Side-chain requirements of a minibinder against a cupin protein

The target was a quercetin dioxygenase-like cupin family protein from Alphaproteobacteria, modelled with this sequence: MTERRRVDPIAAAAGLAEMEFRELASFNEGGVGVFWSEAGGPSPWEMHPACEEMLQVLEGEIEVEILPEDGGPGEKTVVSEGEFIVIPRRCWHRQRLLKRTKELYLTPGSSEHSMEEDPRG

The starting design was an 85-residue minibinder: MKLILKIVADAKLDDEPYIFKVNVYENGELIYEAIDEDGNIYTKTEKGSINEKTAIYRFHDFIKDYAEERGKKVKDARLKVINLQ

This is the structural model for those sequences.
């Protein structure tokens, strides 16, 4: 059985419910996936201790907040349609969708999640 | 019906301790619980997906909605994911 190596993530997002995530492929120790949602957020805080994460805006626009490990103030970055951002390992981050967005993500296999105001402790 | 994923959060809403849980079953059913410090249990069931990331985000929304309905703020909540597959 031949498996495809080429994936159309916008087409793969078709039929997903809002905020339904779907892994499209394994990649190293993690995976590549897609989701879509209307504007909203913030998402829960998320952190990957071992690896970086990539978020790409296929359609729409997001704001990503990244907390430095050393306890300084968060850095907010707008990622526009067609762009991506790489989030450093061990940095807590969250996102807010500024409008209806389809997002492709490359996420490591392990993650931590928090709803604390400052998850760094 | 086989349980495939659990997520647990020991949380504070305002200054009150709560335990939140979701059990995800292989048929895609999600069963949520919110347990207050007196041991009272609120339960909600929904049909969803077996995808772990979806379950995490749905669980986040459950906690947020539960707190909001009661006029409380989520202060401390760290999620623990237990994959049983």
């Amino acid at each position: 059985m031949t498996e495809r190596r080429r994936v159309d993530p916008i087409a793969a997002a078709a039929g997903l419910a809002e905020m339904e995530f779907r892994e499209l492929a394994s990649f190293n120790e993690g995976g590549v996936g897609v989701f879509w949602s209307e504007a909203g957020g913030p998402s829960p805080w998320e952190m990957h201790p071992a690896c970086e994460e990539m978020l790409q805006v296929l359609e729409g626009e997001i704001e990503v907040e990244i907390l430095p490990e050393d306890g300084g103030p968060g850095e907010k970055t707008v990622v526009s349609e067609g762009e991506f951002i790489v989030i450093p390992r061990r940095c807590w981050h969250r996102q807010r969708l500024l409008k209806r967005t389809k997002e492709l993500y490359l996420t490591p296999g392990s993650s931590e999640h928090s709803m604390e105001e400052d998850p760094r402790g | 019906m086989k349980l495939i994923l659990k997520i647990v959060a020991d949380a504070k809403l305002d200054d009150e301790p709560y335990i939140f849980k979701v059990n995800v079953y292989e048929n895609g059913e999600l069963i949520y619980e919110a347990i207050d410090e007196d041991g009272n249990i609120y339960t909600k069931t929904e049909k969803g997906s077996i995808n772990e990331k979806t379950a995490i985000y749905r669980f986040h929304d459950f906690i947020k909605d539960y707190a909001e309905e009661r006029g409380k703020k989520v202060k401390d909540a760290r999620l623990k994911v237990i994959n049983l597959q």

The site combined an apolar patch around target M19, F21 and P44, bordered by E46, with a stretch in which H113 and M115 lay between the acidic E112 and E116. The binder's first helix met the patch through K53, T54, Y57 and H60, while its loop residues A77, R78 and L79 ran along the stretch.

None of these binders was made or assayed, so all structures and binding effects are predictions. Each step applied several swaps to the working design, the best found up to that point.

Step 1. K53R+H60F was predicted to diminish binding. Binder R53 kept the lysine's salt bridge to target E46, and binder F60 added packing against target H113 and S114. Elsewhere, however, binder R78 lost its salt bridge to target E112, and binder N51 and Y57 lost some packing, which may have outweighed the additions.

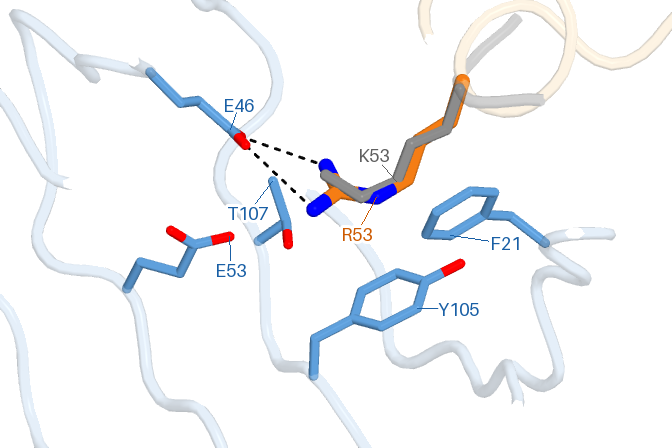
K53R is shown near target F21, E46 and Y105, with the old side chain gray, the new one orange and target residues blue. The close-ups each come from a single predicted structure, whose polar contacts are dashed; the text goes by what most predictions agree on, which may be fewer bonds.

Step 2. N51K+R78F+L79E gave a large predicted loss. The variant could not be placed reliably, so its contacts were unknown. Binder R78 had paired with target E112 and E116, and removing its charge while adding a carboxylate next door probably suited that acidic stretch poorly.

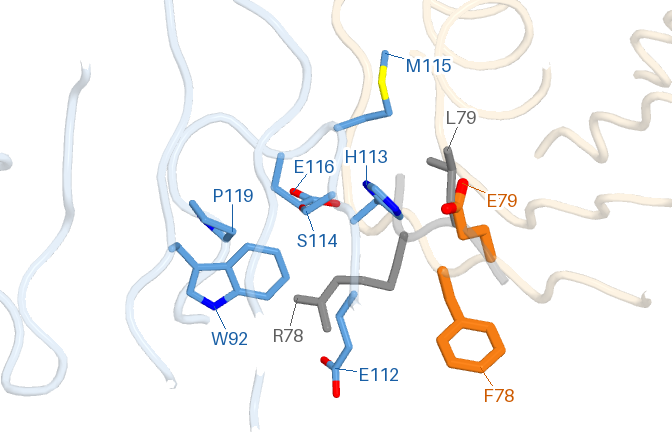
R78F+L79E is shown beside target E112, H113 and E116.

Step 3. K53R+I63V+L79Q came out behind in the prediction. Binder R53 gained a salt bridge to target E53, and binder V63 still touched target M115. Binder Q79, though, lacked the leucine's packing and backbone hydrogen bond with target H113, and the backbone bond between binder A77 and target M115 disappeared. A loosened loop plausibly cost more than the new charge pair returned.

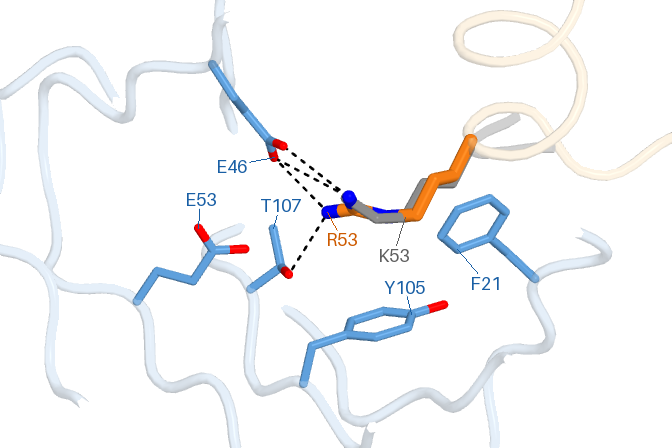
K53R is shown with target E46, E53 and Y105.

Step 4. With Y57F+R78L, predicted binding was much weaker. Binder F57 still lay against target M19, F21 and P44, much as the tyrosine had. Binder L78 merely rested on target S114, without the arginine's salt bridges or its hydrogen bond to the target P119 backbone, making this swap the likelier cause.

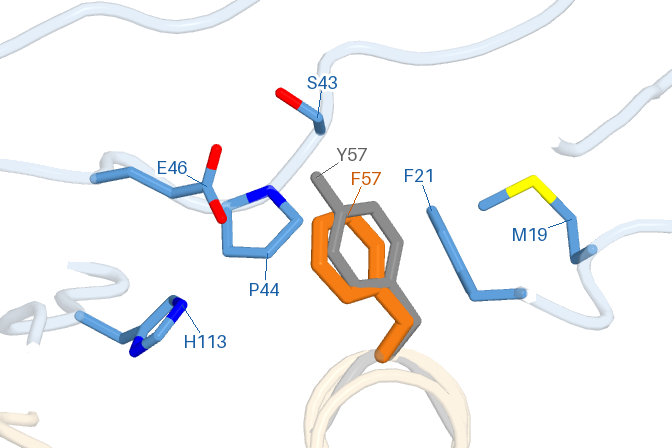
Y57F is shown among target M19, F21, P44 and E46.

Step 5. K53R+I56A+Y57D+R58H was computed to be highly unfavorable, and no dependable complex emerged. Binder I56 had packed against target H113, and binder Y57 had covered the apolar patch. Shortening the first and replacing the second with a charged group, which is costly to bury, could have undermined the helix's contacts.

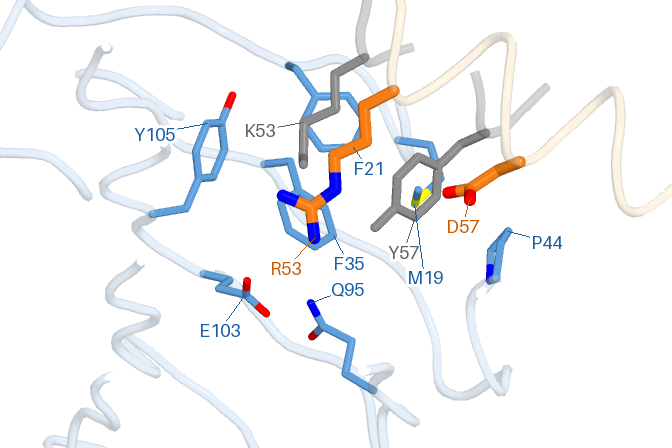
K53R+Y57D is shown with target M19, F21, P44 and Y105.

Step 6. K53Y+T54V+K75Y+R78H fell far behind in the prediction, with the binder's position left uncertain. The swaps removed the binder charges that had paired with target E46, E112 and E116, along with the binder T54 hydroxyl that had bonded to the target F21 backbone. Any of these losses might have contributed.

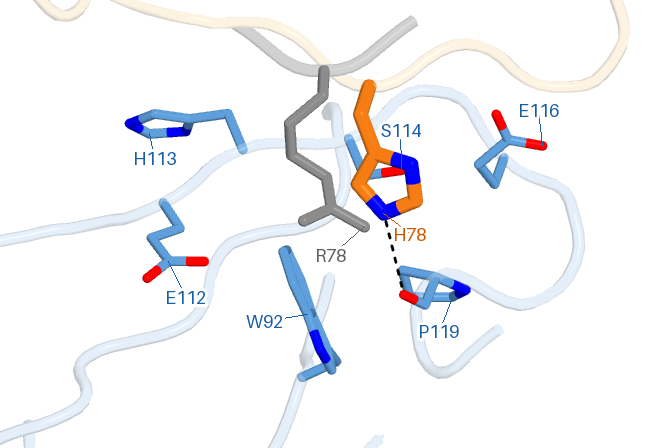
R78H is shown near target W92, E112, E116 and P119.

Step 7. I63L+K75F+R78W was predicted to diminish binding sharply. Binder L63 preserved the contact with target M115, and binder F75, like the lysine, only grazed target E116. Binder W78 spread over target W92, S114, E116 and P119 but could form no salt bridges, suggesting that broad packing was a poor substitute for charge here.

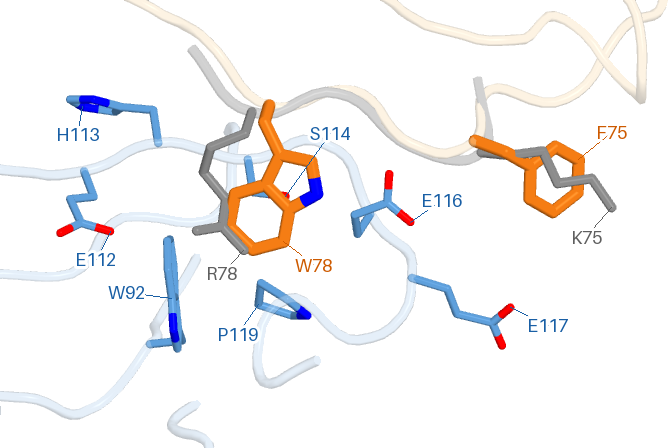
K75F+R78W is shown with target W92, E116, E117 and P119.

Step 8. For D76N+A77Q, the predicted loss was large. Binder N76 removed a repulsion with target E116, but binder Q77 lost the alanine's backbone hydrogen bonds to target S114 and M115, bonding to E116 instead. Binder R78 also lost its packing on target W92 and its salt bridge to E116. The bulkier glutamine may have shifted the loop.

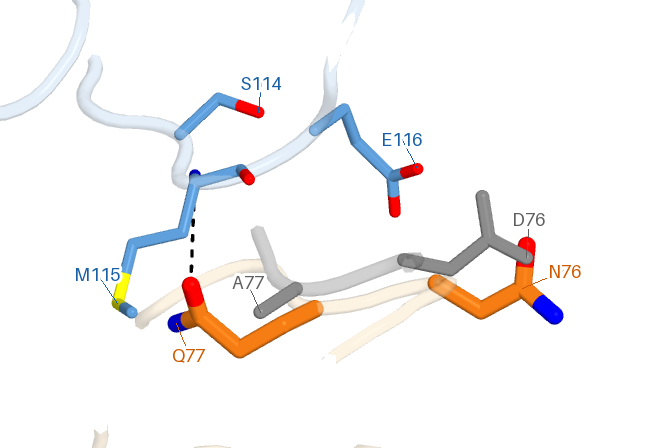
D76N+A77Q is shown beside target S114, M115 and E116.

Step 9. R58E+L79M made predicted binding far weaker. Binder M79 retained the backbone bond to target H113 and also reached M115, while binder E58 gave up only a faint contact with target E18. These local changes explained little. Binder R78 did lose its contacts with target W92 and E112, and a more negative binder may have suited this acidic site less well.

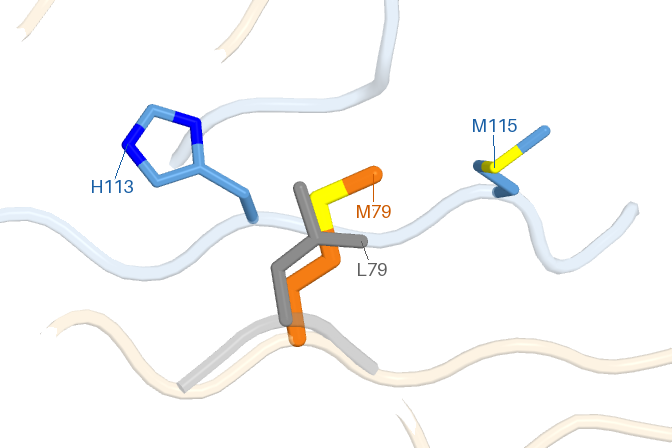
L79M is shown with target H113 and M115.

Step 10. S49K+T54L+R78Q was computed to be strongly unfavorable. Binder K49 formed a salt bridge with target E20, and binder L54 traded the threonine's hydrogen bond for packing on target M19 and F21. Binder Q78 only skimmed the surface, however, and binder K53 lost its salt bridge to target E46. The new contacts apparently could not replace the original ones.

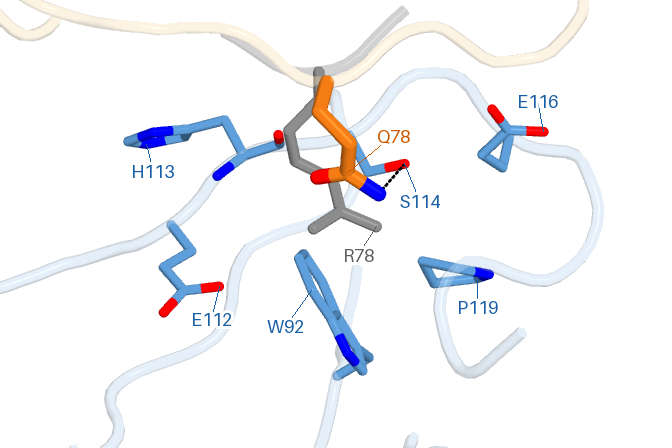
R78Q is shown near target W92, E112 and E116.

Step 11. I7V+G48A was predicted to boost binding, and the variant became the working design. Binder position 7, in the first strand, had no stable target contact before or after, whereas binder A48 now brushed target E20. The neighboring binder S49 gained a backbone hydrogen bond to that glutamate, and binder K53 added packing on target T107. Replacing a flexible glycine may have steadied the loop, although neither swap was tried alone.

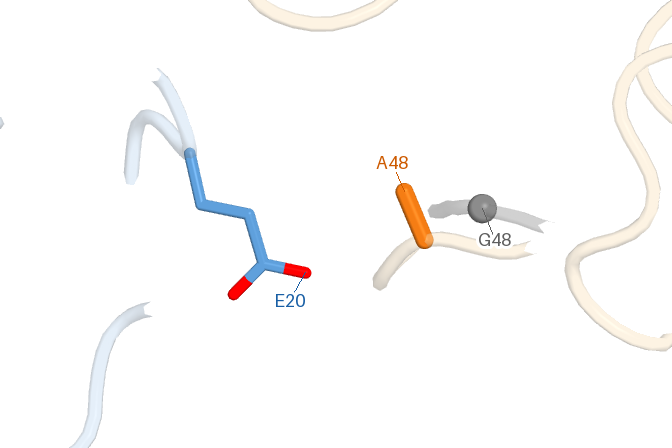
G48A is shown beside target E20.

Step 12. N51F+V74A+R78L+L79A brought a large predicted loss and no trustworthy binding arrangement. The swaps removed the binder N51 amide, which had bonded to the target F21 backbone, and the charge of binder R78. They also shortened side chains that had covered target H113 and M115, so both parts of the interface were probably affected.

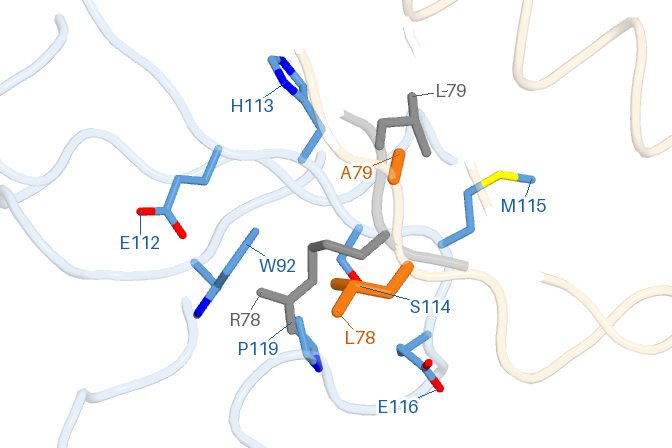
R78L+L79A is shown with target E112, H113, M115 and E116.

Step 13. D61N+D76E+V81P came out ahead in the prediction and was carried forward. Binder N61 made glancing contact with target M19, binder E76 stayed at the fringe of target E116, and binder P81, like the valine, made no lasting contact. The contacts did not explain the gain, though one less negative charge or a stiffer loop might have helped.

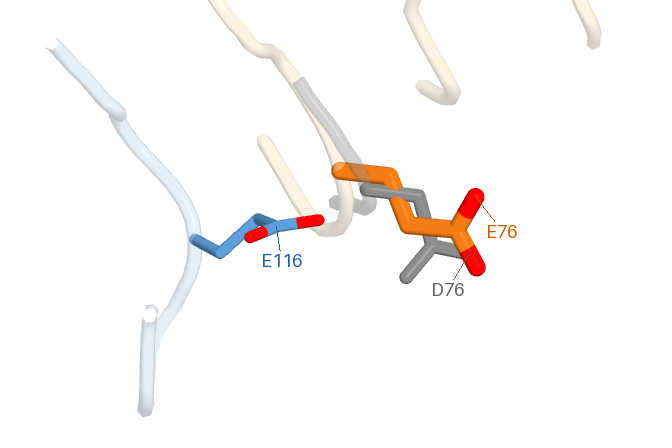
D76E is shown next to target E116.

Step 14. After Y57N+K75Q+R78E, predicted binding was much weaker. Binder N57 still touched target M19 and F21 but lost the tyrosine's packing on P44 and hydrogen bond to E46. Binder Q75 changed little, while binder E78 set a negative charge near target E112, turning attraction into likely repulsion.

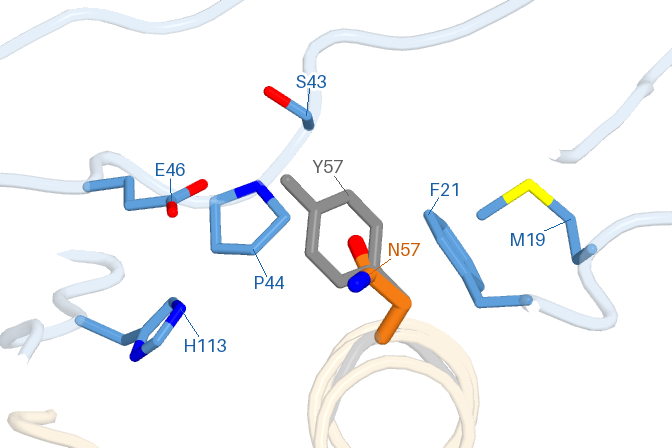
Y57N is shown among target M19, F21, P44 and E46.

Step 15. I4V+D14G+F20M+K47E yielded a predicted gain, and these swaps joined the working design. None of the four binder positions touched the target consistently, before or after. Hydrogen bonds from binder K64 to target G41 and from binder A77 to target S114 were even lost. The interface thus offered no explanation, leaving an effect on the binder's own fold as one possibility.

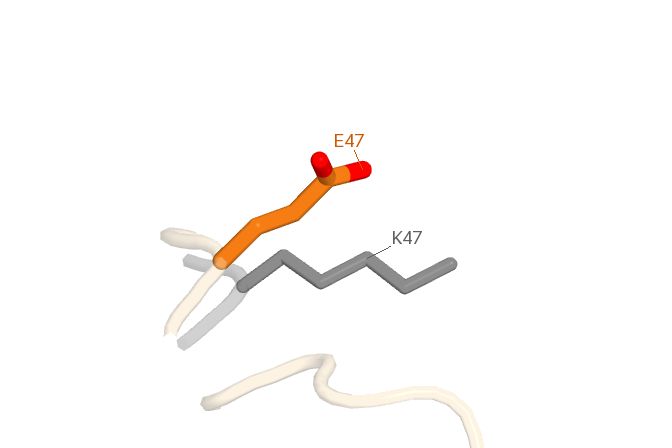
K47E is shown with no target residue near enough to be drawn.

Step 16. S49R+K53Y+I63F+R78I came out far behind in the prediction. Binder R49 paired with target E20 but also approached the positive target R22, and binder F63 stayed on target M115. Binder Y53 lost the lysine's salt bridge to target E46, and binder I78 lost the arginine's bridges to target E112 and E116. Giving up these charge pairs was the most plausible cause.

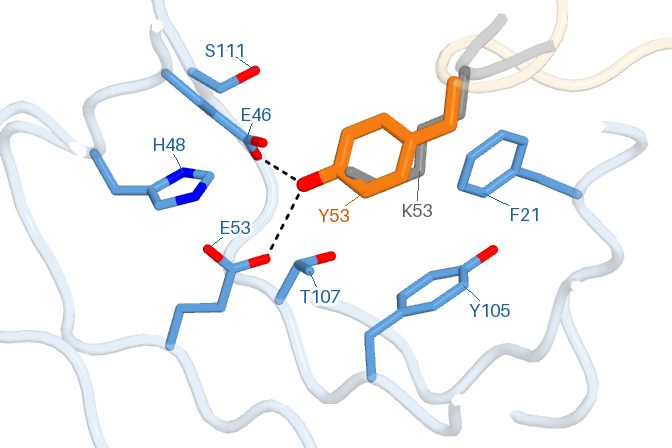
K53Y is shown near target F21, E46, Y105 and T107.

Step 17. H60R+R78N was predicted to diminish binding greatly. Binder R60 kept the histidine's packing on target P44 and M115 and added a hydrogen bond to H113. Binder N78 no longer engaged the target, and binder A77 lost its backbone bond to target M115, consistent with a loop deprived of its anchor.

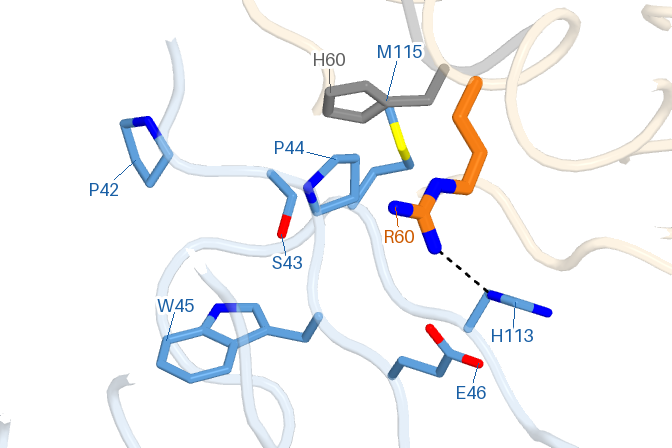
H60R is shown with target P44, H113 and M115.

Step 18. T54W+I63F+V74A+A77V was computed to be very unfavorable, and the variant found no well-defined placement. Binder T54 had sat close enough to bond to the target F21 backbone, where tryptophan may have been too large. The other swaps all reshaped the binder surface around target M115, so the cause could not be isolated.

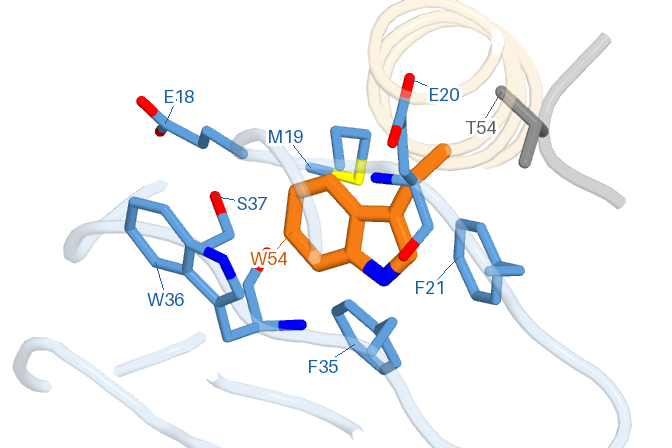
T54W is shown near target M19, E20 and F21, with the variant laid onto the earlier design's pose.

Step 19. T54N+Y57G+I63A+A77T produced a large predicted loss, with a complex too uncertain to interpret. Binder G57 lacked the ring that had covered the apolar patch, and binder A63 offered less surface to target M115. Glycine might also have destabilized the helix.

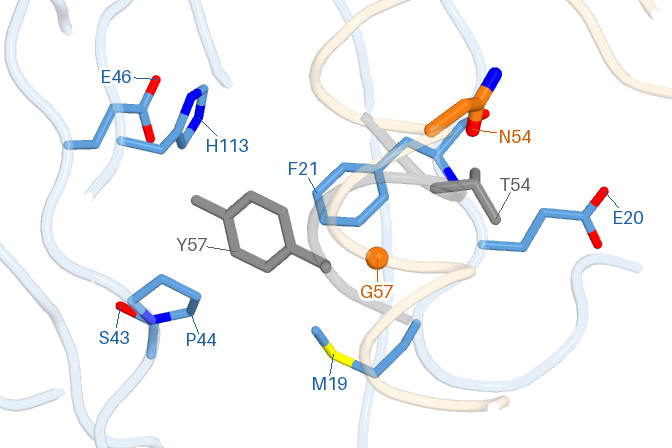
T54N+Y57G is shown with target M19, F21, P44 and E46.

The best design overall was the one from step 15, whose predicted binding was far stronger than that of the start. It carried I4V+I7V+D14G+F20M+K47E+G48A+D61N+D76E+V81P and had this sequence: MKLVLKVVADAKLGDEPYIMKVNVYENGELIYEAIDEDGNIYTKTEEASINEKTAIYRFHNFIKDYAEERGKKVKEARLKPINLQ

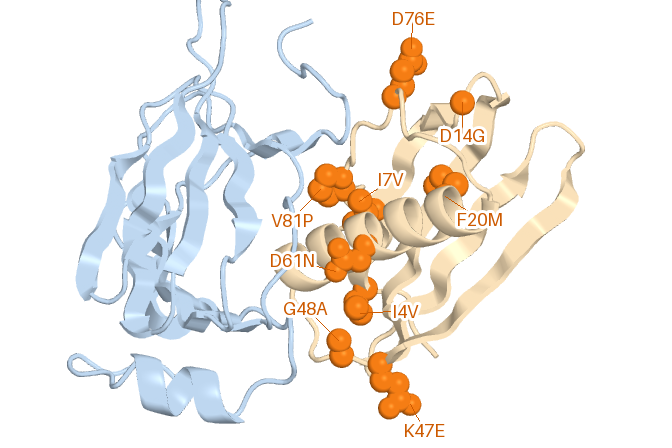
The final complex is shown with the target pale blue, the binder pale orange and the side chains that differ from the start as orange spheres.

The final interface was modelled with confidence and retained the central residues of the starting design. The predictions most consistently favored arginine at binder position 78, where it bridged target E112 and E116 and bonded to the P119 backbone. Every variant that replaced it, whether with an aromatic, aliphatic, polar or acidic residue, fell far behind, although it was never swapped alone. Beside it, they favored a small binder A77 and an apolar L79, whose backbones paired with target M115 and H113. Binder I56 packed on target H113, while binder H60, I63 and V74 gathered around target M115.

At the apolar patch, the predictions favored an aromatic binder Y57 over target M19, F21 and P44, and a long, positive binder K53 that lay along target F21 and Y105 and paired with E46. Small polar side chains at binder N51 and T54 bonded to the target F21 backbone. At the rim, binder A48 and S49 met target E20, binder R58 bonded to the backbone of target E18 and M19, and binder K73 paired with target E117.

The predictions argued against acidic residues at binder positions 57, 58, 78 and 79, against trading salt bridges for bulk, and against disturbing the loop's backbone pairing, each judged from combined swaps. They favored preserving the central contacts and making changes at the rim or away from the interface.